# Tuning a minibinder against a DinB-like protein

The target, a DinB-like domain-containing protein from Bacteroidota: MNKAQIIHELQEKHQAFTDYLEPMNQSDFLFAQPHKWSAGQQLDHLVKSTKPLLLSIRLPKFVLKLVFGKANRASKTYEGLVEKYQLKLQEGGRASAAFIPPPIDFEQKSALSNQLNKIIQQLTKGISHFTEKDLDTIILPHPLLGKITYREMMYFTICHVQHHQGLIKKALQERQH

The starting design, a 63-residue minibinder: MTEAEREFVRRVEELAERLARDPNLAEILSEQDEDADDDIRGTPEYQIKLAATVLAQFRKAAQ

A model of the two together, with the target as the first chain:
Amino acid sequence: MNKAQIIHELQEKHQAFTDYLEPMNQSDFLFAQPHKWSAGQQLDHLVKSTKPLLLSIRLPKFVLKLVFGKANRASKTYEGLVEKYQLKLQEGGRASAAFIPPPIDFEQKSALSNQLNKIIQQLTKGISHFTEKDLDTIILPHPLLGKITYREMMYFTICHVQHHQGLIKKALQERQH
Amino acid sequence: MTEAEREFVRRVEELAERLARDPNLAEILSEQDEDADDDIRGTPEYQIKLAATVLAQFRKAAQ
């Protein structure tokens, strides 16, 4: 994906997620399978996962390159990044075991959803000032994926919100059967 | 890298290690983002703090 497609997908997929949550009643929002997260905890996790990216885009590009380094390989495709992420999850990606979100009340849904959309709006505004070369040159450390390019981190951010939305849908479907 | 750039990176790394051990890291991240104005955002002190916060967040997940 090029920069314009990345910006569109980030906005579309996060808006789709918050639109999915908006009509959710309290019972569905608070529901959690044993040792799983509620929809509220999934939402809180996405806010906490995207906030460092927003902070990173607020740094000057030369500071990012100075602190985090430069890429020594080409960016993966979107599909290649998603495949690597799914493999890391199957190998027991331990974020959920080592980091448990706090209980999230139903009354927090609207504020957290607005916060997530605001983070993505500001992140996509910041990315608009990157060149295609900047996306492939600047690297960030990812807790599961290791050192990845900024483009690959944006691919992760797109698939990550879809992954967590899918977990909520699966949990609610399984509760009904 | 220049001497000034090496010192900048050293300060970022040092602060990131302290923030990674700070139990209030999530709260610190929230506070730093909401109210900084353009004059503060341009200072080396803010940029070191912001870079260290980002770095610490990524390192914390490796635990």
């Amino acid at each position: 994906m090029n920069k314009a497609q990345i910006i569109h997908e980030l906005q579309e997929k996060h808006q789709a997620f918050t639109d999915y949550l908006e009509p959710m009643n309290q019972s569905d929002f608070l529901f959690a399978q044993p040792h799983k997260w509620s929809a509220g905890q999934q939402l809180d996790h996405l806010v906490k996962s995207t906030k460092p990216l927003l902070l990173s885009i607020r740094l000057p590009k030369f500071v990012l390159k100075l602190v985090f380094g430069k890429a020594n390989r080409a960016s993966k495709t979107y599909e290649g990044l998603v495949e690597k992420y799914q493999l890391k999850l199957q190998e027991g990606g331990r974020a959920s075991a080592a980091f448990i979100p706090p209980p999230i009340d139903f009354e927090q849904k609207s504020a957290l959803s607005n916060q997530l959309n605001k983070i993505i709006q500001q992140l996509t505004k910041g990315i608009s000032h990157f060149t295609e070369k900047d996306l492939d040159t600047i690297i960030l450390p990812h807790p599961l994926l290791g050192k990845i390019t900024y483009r690959e981190m944006m691919y992760f951010t797109i698939c990550h919100v879809q992954h967590h939305q899918g977990l909520i849908k699966k949990a609610l479907q399984e509760r009904q059967h | 890298m220049t001497e000034a750039e090496r010192e900048f990176v050293r300060r970022v790394e040092e602060l990131a290690e302290r923030l990674a051990r700070d139990p209030n890291l999530a709260e610190i991240l929230s506070e730093q983002d909401e109210d900084a104005d353009d004059d503060i955002r341009g200072t080396p002190e803010y940029q070191i703090k912001l870079a260290a916060t980002v770095l610490a967040q990524f390192r914390k997940a490796a635990q």

The site was a largely hydrophobic surface. Binder helix 4 lay across target Pro52, Leu53, Leu55, Leu59 and Phe68 and reached Leu140, Pro141 and Pro143. Binder helix 1 covered target Val63, Leu66 and Val67, while acidic residues on helix 2 faced target Lys51 and Arg58.

Nothing was tested at the bench; all structures and binding effects here are model predictions. Each round started from the best design so far, called the parent.

## Round 1: positions 30 and 57

The replacements were serine 30 to alanine in helix 2 and glutamine 57 to methionine in helix 4. Ser30 had grazed target Lys51, and Gln57 had rested on target Pro52.

The pair was predicted to favor binding, and the variant became the parent. Met57 covered both Pro52 and Lys51, while Ala30 brushed target Lys51 and Leu55. Methionine's flexible, nonpolar chain plausibly suited the proline ring and the lysine's hydrocarbon stem, although neither replacement was tried alone.

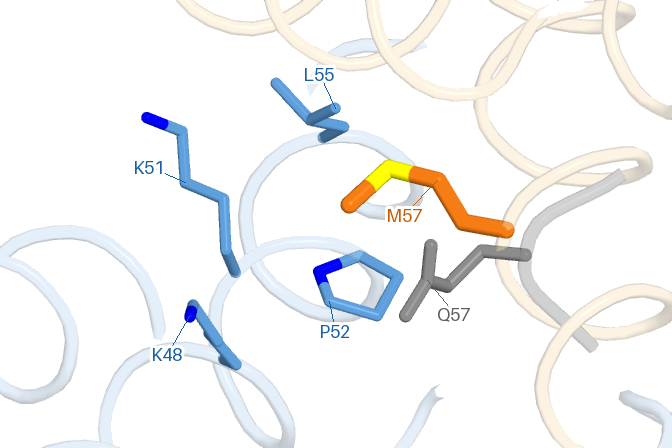
Glutamine 57 to methionine, with the old side chain gray, the new one orange, and target Lys48, Lys51, Pro52 and Leu55 blue. Dashes in these pictures mark polar contacts in a single prediction; only those that persist from model to model count as bonds in the text.

## Round 2: positions 34 and 60

Next came glutamate 34 to aspartate in helix 2 and lysine 60 to serine in helix 4. Glu34 had formed a salt bridge with target Lys51; Lys60 had no consistent partner.

Afterward, the computed affinity was about the same, so the parent stayed. Asp34 bridged target Lys51 and Arg58, and Ser60 remained free. Either acid apparently suited this basic patch.

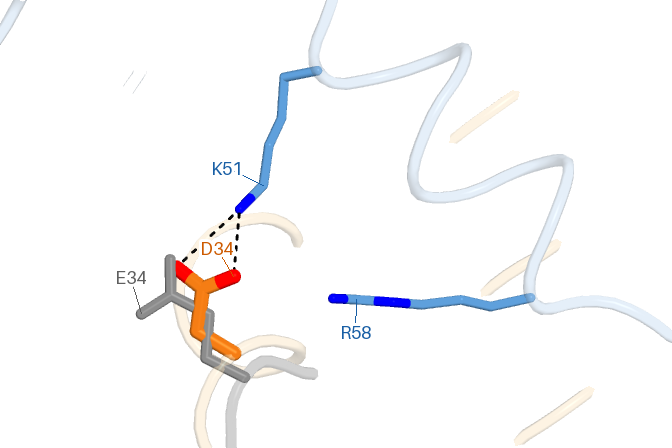
Glutamate 34 to aspartate, beside target Lys51 and Arg58.

## Round 3: positions 54 and 58

Helix 4 received valine 54 to isoleucine and phenylalanine 58 to methionine. Val54 had sat against target Leu55, Ser56 and Phe68, and Phe58 against target Pro52, Leu53, Leu140, Pro141 and Met153.

The variant was expected to be about as able to bind as the parent and was set aside. Ile54 added target Leu59, while Met58 gave up Leu53 and Met153. Both replacements preserved hydrophobic character, so each may have been harmless, or their effects may have cancelled.

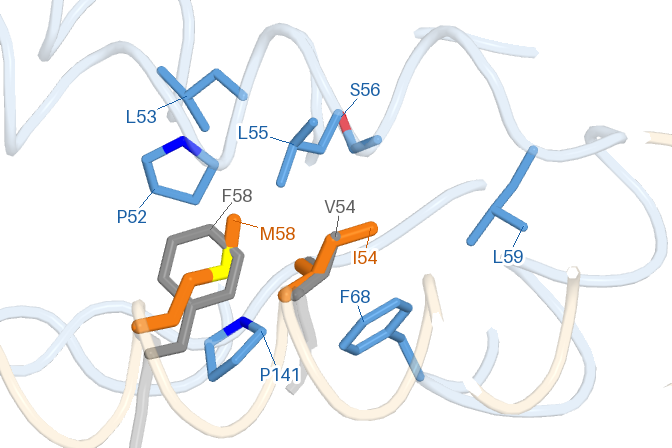
Valine 54 to isoleucine and phenylalanine 58 to methionine, among target Pro52, Leu53, Leu55, Leu59, Phe68 and Pro141.

## Round 4: positions 8 and 50

This round paired phenylalanine 8 to tryptophan in helix 1 with leucine 50 to histidine in helix 4. Phe8 had covered target Val63, Leu66 and Val67; Leu50 had met target Leu55, Arg58 and Leu59.

Relative to the parent, this made a far poorer predicted binder, and it was dropped. Trp8 retained only Val63. His50 kept leucine's neighbors and hydrogen-bonded to the backbone of target Leu55. The bulkier ring may have fitted badly, or the hydrogen bond may not have repaid the cost of burying a polar group.

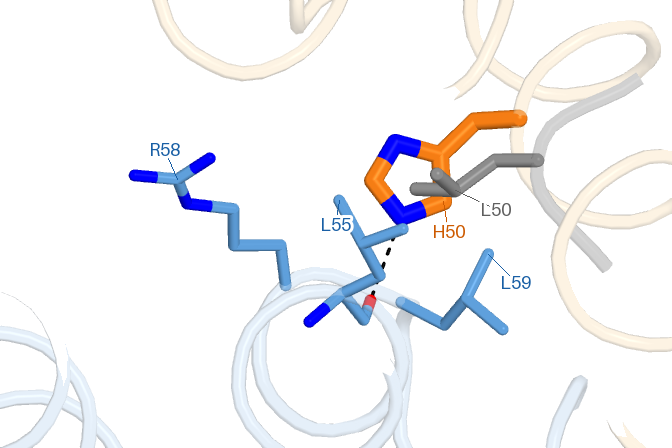
Leucine 50 to histidine, next to target Leu55, Arg58 and Leu59.

## Round 5: positions 29 and 58

Leucine 29 to aspartate in helix 2 accompanied phenylalanine 58 to methionine. Leu29 had made no lasting contact, whereas Phe58 had occupied the patch around target Leu53 and Leu140.

Predicted binding persisted essentially unchanged, and the parent was retained. Asp29 skimmed target Leu55, and Met58 kept all of phenylalanine's partners except target Met153. A second neutral result suggested that methionine was tolerated here.

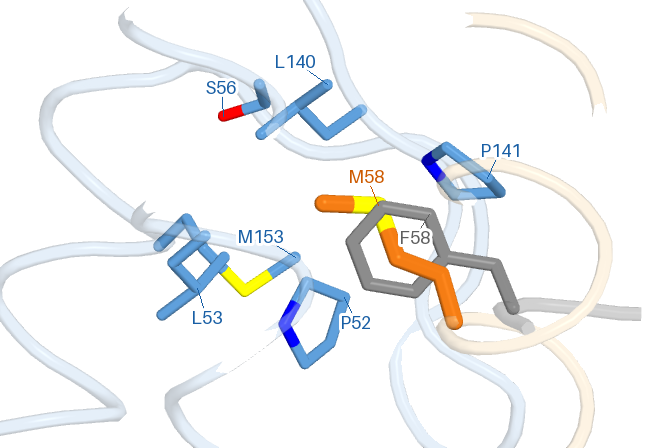
Phenylalanine 58 to methionine, with target Pro52, Leu53, Leu140, Pro141 and Met153.

## Round 6: positions 3 and 36

The replacements were glutamate 3 to proline, early in helix 1, and alanine 36 to isoleucine, in the loop after helix 2. Neither old residue had steadily touched the target.

Together they favored binding in the model, and both were carried forward. The new residues made no steady target contact either, so contacts did not explain the gain. Proline often suits a helix's first turn, which makes an effect on the binder's own fold conceivable.

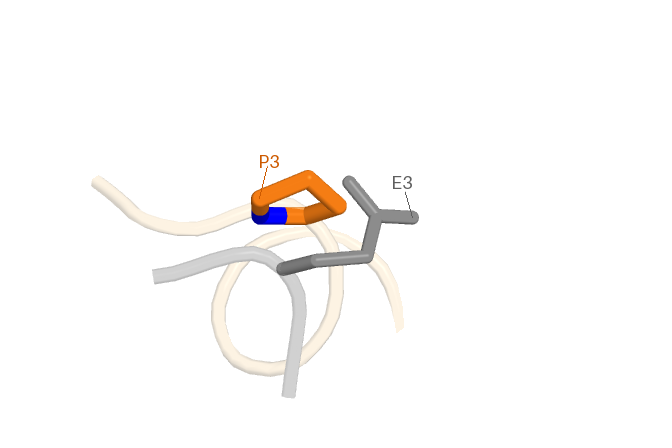
Glutamate 3 to proline, with no target residue near enough to draw.

## Round 7: positions 27 and 63

Glutamate 27 to tyrosine in helix 2 came with glutamine 63 to tyrosine at the C-terminus. Glu27 had lightly touched target Lys48, and Gln63 had grazed target His45 and Ala95.

After these replacements, modelled affinity was about the same, and neither was kept. Tyr27 leaned on Lys48. Tyr63 made a backbone hydrogen bond to target Tyr85 and nestled against target His142, Pro143, Phe156 and His160. The cost of pinning down a mobile terminus may have offset the larger interface.

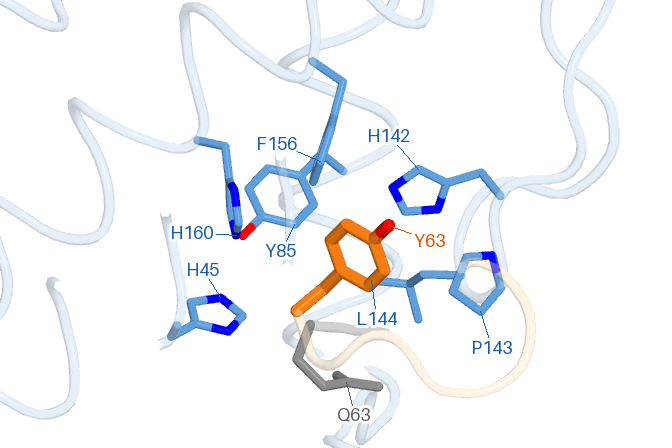
Glutamine 63 to tyrosine, near target His45, Tyr85, His142, Pro143, Phe156 and His160.

## Round 8: positions 8 and 33

This round combined phenylalanine 8 to methionine with aspartate 33 to leucine in helix 2. Phe8 had spanned target Val63, Leu66 and Val67; Asp33 had touched target Leu55 and formed a salt bridge with target Arg58.

The variant was predicted to be far less able to bind and was discarded. Met8 reached only Val63, and Leu33 merely brushed Arg58. Reduced hydrophobic coverage and the missing charge pair were both plausible causes.

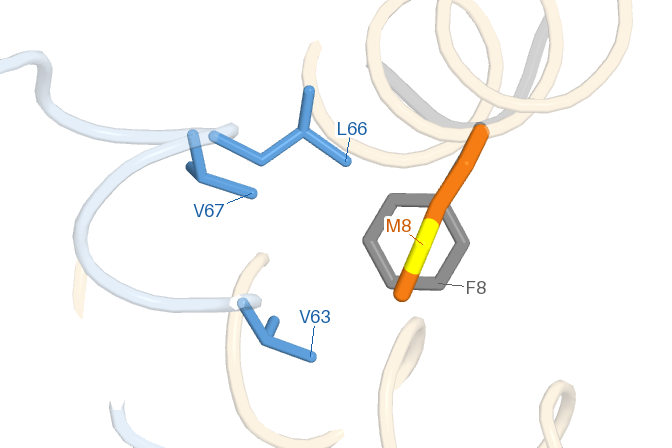
Phenylalanine 8 to methionine, facing target Val63, Leu66 and Val67.

## Round 9: positions 34 and 61

Glutamate 34 to isoleucine was paired with alanine 61 to glutamate, late in helix 4. Glu34 had bridged to target Lys51, and Ala61 had made glancing contact with target His45, Lys48, Ser49 and Pro143.

The model rated this a much poorer binder than the parent, which stayed. Ile34 made a backbone hydrogen bond to target Arg58 but could form no salt bridge. Glu61 pressed on Pro143, and binder Met57 lost Lys51. Removing a paired charge may have hurt, as may putting a larger, charged residue beside a proline.

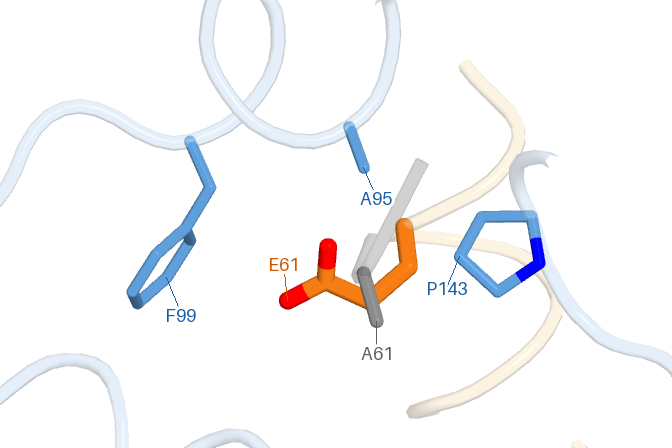
Alanine 61 to glutamate near target Ala95, Phe99 and Pro143, with the old binder superimposed on the new pose.

## Round 10: positions 53 and 63

Here the replacements were threonine 53 to tyrosine in helix 4 and glutamine 63 to aspartate. Thr53 had just reached target Leu55, and Gln63 had skimmed target His45 and Ala95.

Predicted binding deteriorated sharply, and both were rejected. Neither new residue held a target contact. Elsewhere, binder Asp33 lost target Leu55, and binder Glu34 and Met57 both lost target Lys51, suggesting an indirect disturbance of the interface.

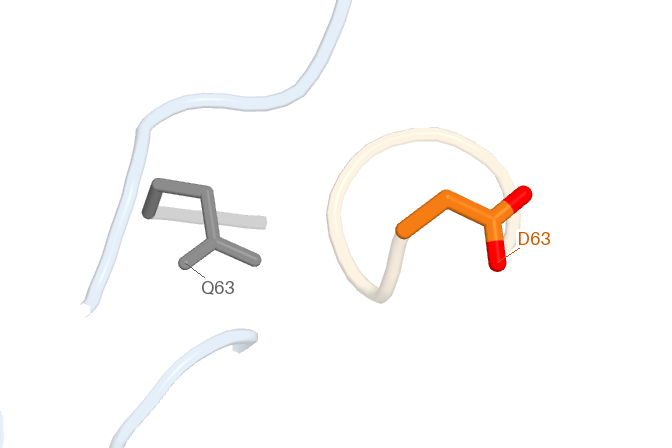
Glutamine 63 to aspartate, with the old binder overlaid on the new pose and no target residue within drawing range.

## Round 11: positions 57 and 58

Methionine 57 to lysine joined phenylalanine 58 to methionine. Met57 had covered target Lys51 and Pro52, and Phe58 the neighboring hydrophobic patch.

Applied to the parent, the pair was computed to disfavor binding and was not kept. Lys57 held only Pro52, Met58 lost target Met153, and binder Phe8 lost target Leu66. Since Met58 had appeared in two neutral variants, lysine was the likelier cause, perhaps through repulsion from target Lys51.

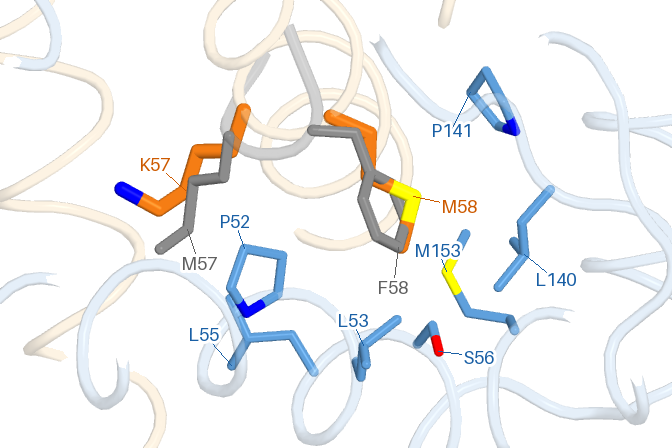
Methionine 57 to lysine and phenylalanine 58 to methionine, with target Pro52, Leu53, Leu140, Pro141 and Met153.

## Round 12: positions 8 and 41

Phenylalanine 8 to tyrosine came with arginine 41 to tryptophan in helix 3. Phe8 had lain on target Val63, Leu66 and Val67, and Arg41 had sat near the like-charged target Arg58.

Expected affinity was much lower afterward, so the parent stood. Tyr8 lost Val67. Trp41 settled against Arg58, whose salt bridge with binder Asp33 disappeared. Tyrosine's hydroxyl may have suited the nonpolar patch poorly, or tryptophan may have displaced a useful charge pair.

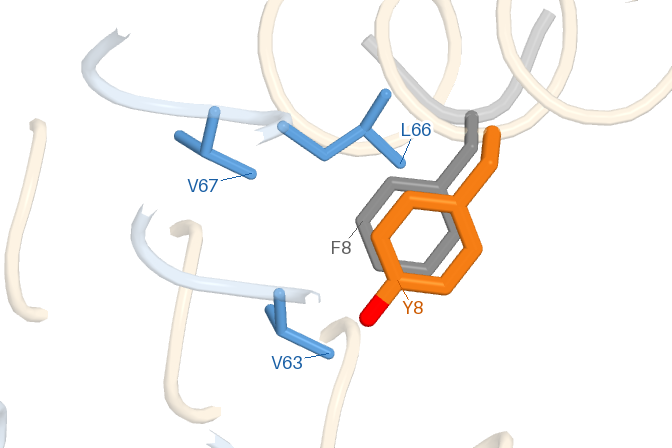
Phenylalanine 8 to tyrosine, against target Val63, Leu66 and Val67.

## Round 13: positions 54 and 57

The replacements were valine 54 to leucine and methionine 57 to leucine. Val54 had contacted target Leu55, Ser56 and Phe68, and Met57 target Lys51 and Pro52.

In the model, this left the design far less able to bind, and it was dropped. Leu54 added Pro52, while Leu57 lost Lys51. Both positions stayed hydrophobic, so shape probably mattered: leucine is bulkier than valine and lacks methionine's reach.

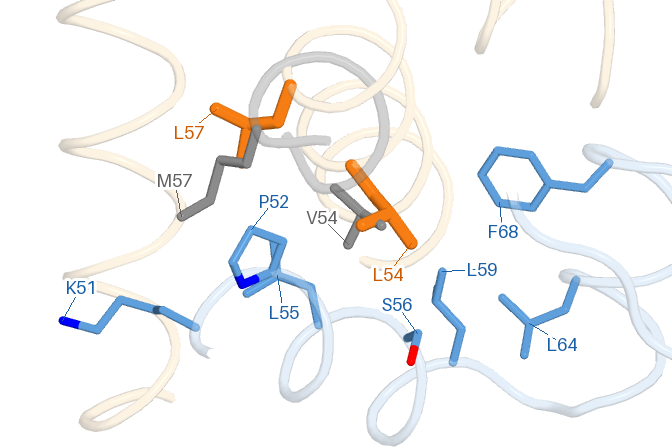
Valine 54 to leucine and methionine 57 to leucine, among target Lys51, Pro52, Leu55, Ser56 and Phe68.

## Round 14: positions 54 and 63

Valine 54 to aspartate was combined with glutamine 63 to asparagine. Val54 had sat centrally on target Leu55, Ser56 and Phe68; Gln63 had only brushed target His45 and Ala95.

The result was a far poorer predicted binder than the parent and was discarded. The model could not place it reliably on the target, so no new contacts could be read. Putting a charge in the hydrophobic center was the likeliest explanation, though it was not isolated.

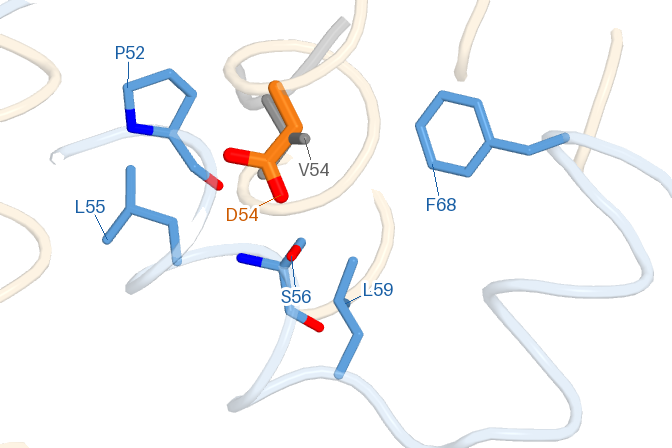
Valine 54 to aspartate, with the variant superimposed on the parent's pose beside target Pro52, Leu55, Ser56, Leu59 and Phe68.

## Round 15: positions 20 and 49

Alanine 20 to glutamate in helix 1 accompanied lysine 49 to isoleucine in helix 4. Neither old residue had a regular target partner.

Predicted binding improved, and this variant became the parent. Neither new residue engaged the target, but binder Glu34 gained a salt bridge with target Lys118, and binder Lys60 met target Phe99. The replacements may have adjusted how the helices sat, though their own contacts offered no explanation.

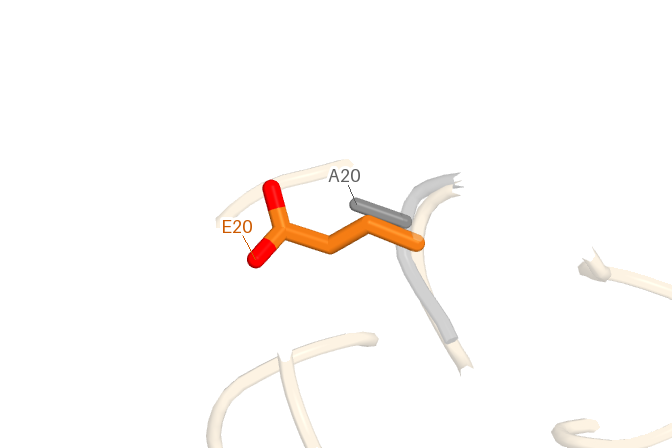
Alanine 20 to glutamate, with no target residue close enough to show.

## Round 16: positions 54 and 57

This round paired valine 54 to isoleucine with methionine 57 to lysine. Val54 had rested on target Leu55, Ser56 and Phe68, and Met57 on target Lys51 and Pro52.

The combination was predicted to disfavor binding, and the parent remained. Ile54 again added target Leu59, and Lys57 again lost Lys51. Ile54 had been part of a neutral pair, while both Lys57 variants fell behind, which pointed toward the lysine.

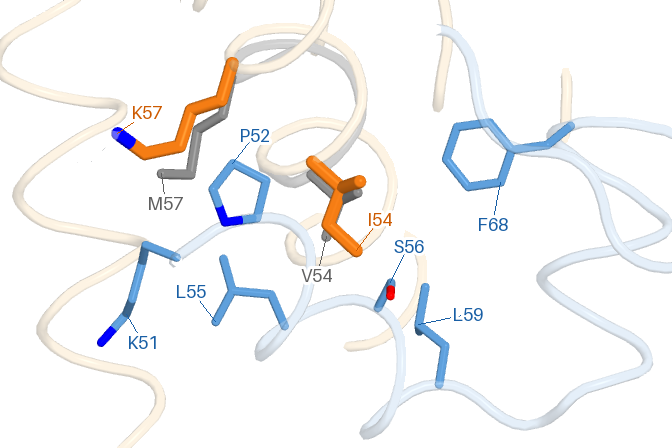
Valine 54 to isoleucine and methionine 57 to lysine, with target Lys51, Pro52, Leu55, Ser56, Leu59 and Phe68.

## What this target wants

The best design came from round 15: MTPAEREFVRRVEELAERLERDPNLAEILAEQDEDIDDDIRGTPEYQIILAATVLAMFRKAAQ

It carried Pro3, Glu20, Ala30, Ile36, Ile49 and Met57, and was predicted to bind far better than the starting design, with a confidently modelled interface.

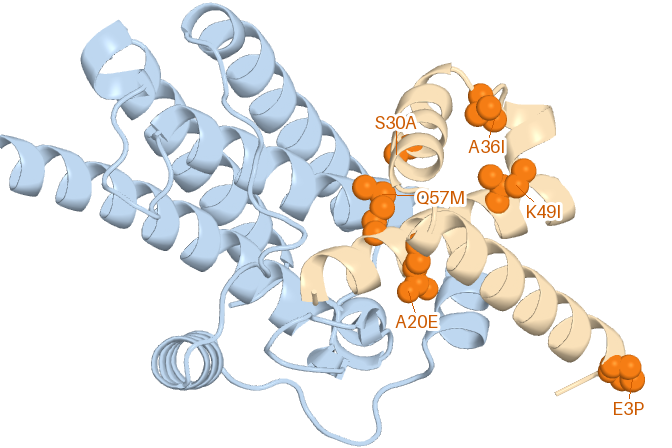
The final complex, with the target pale blue, the binder pale orange, and side chains that differ from the start as orange spheres.

The predictions favored a closely fitted hydrophobic face on binder helix 4, built from Leu50, Ala51, Val54, Leu55, Met57 and Phe58. Position 54 appeared to need a beta-branched hydrophobe, valine or isoleucine, and position 58 accepted phenylalanine or methionine. Position 57 did best with methionine reaching target Lys51 and Pro52. On binder helix 1, the predictions favored Phe8 against target Val63 and Leu66. On helix 2, they favored acids at 33 and 34, facing target Arg58 and Lys51. Positions outside the interface also deserved attention, since two of the three gains came from them, whereas added contacts often brought nothing.

Because replacements came in pairs, the warnings for single positions are inferences. The predictions argued against tryptophan, methionine or tyrosine at binder position 8, hydrophobes at 33 or 34, histidine at 50, leucine or aspartate at 54, and lysine or leucine at 57. Binder Trp41, Tyr53, Glu61, Asp63 and Asn63 each appeared only in a strongly disfavored pair and also warrant caution.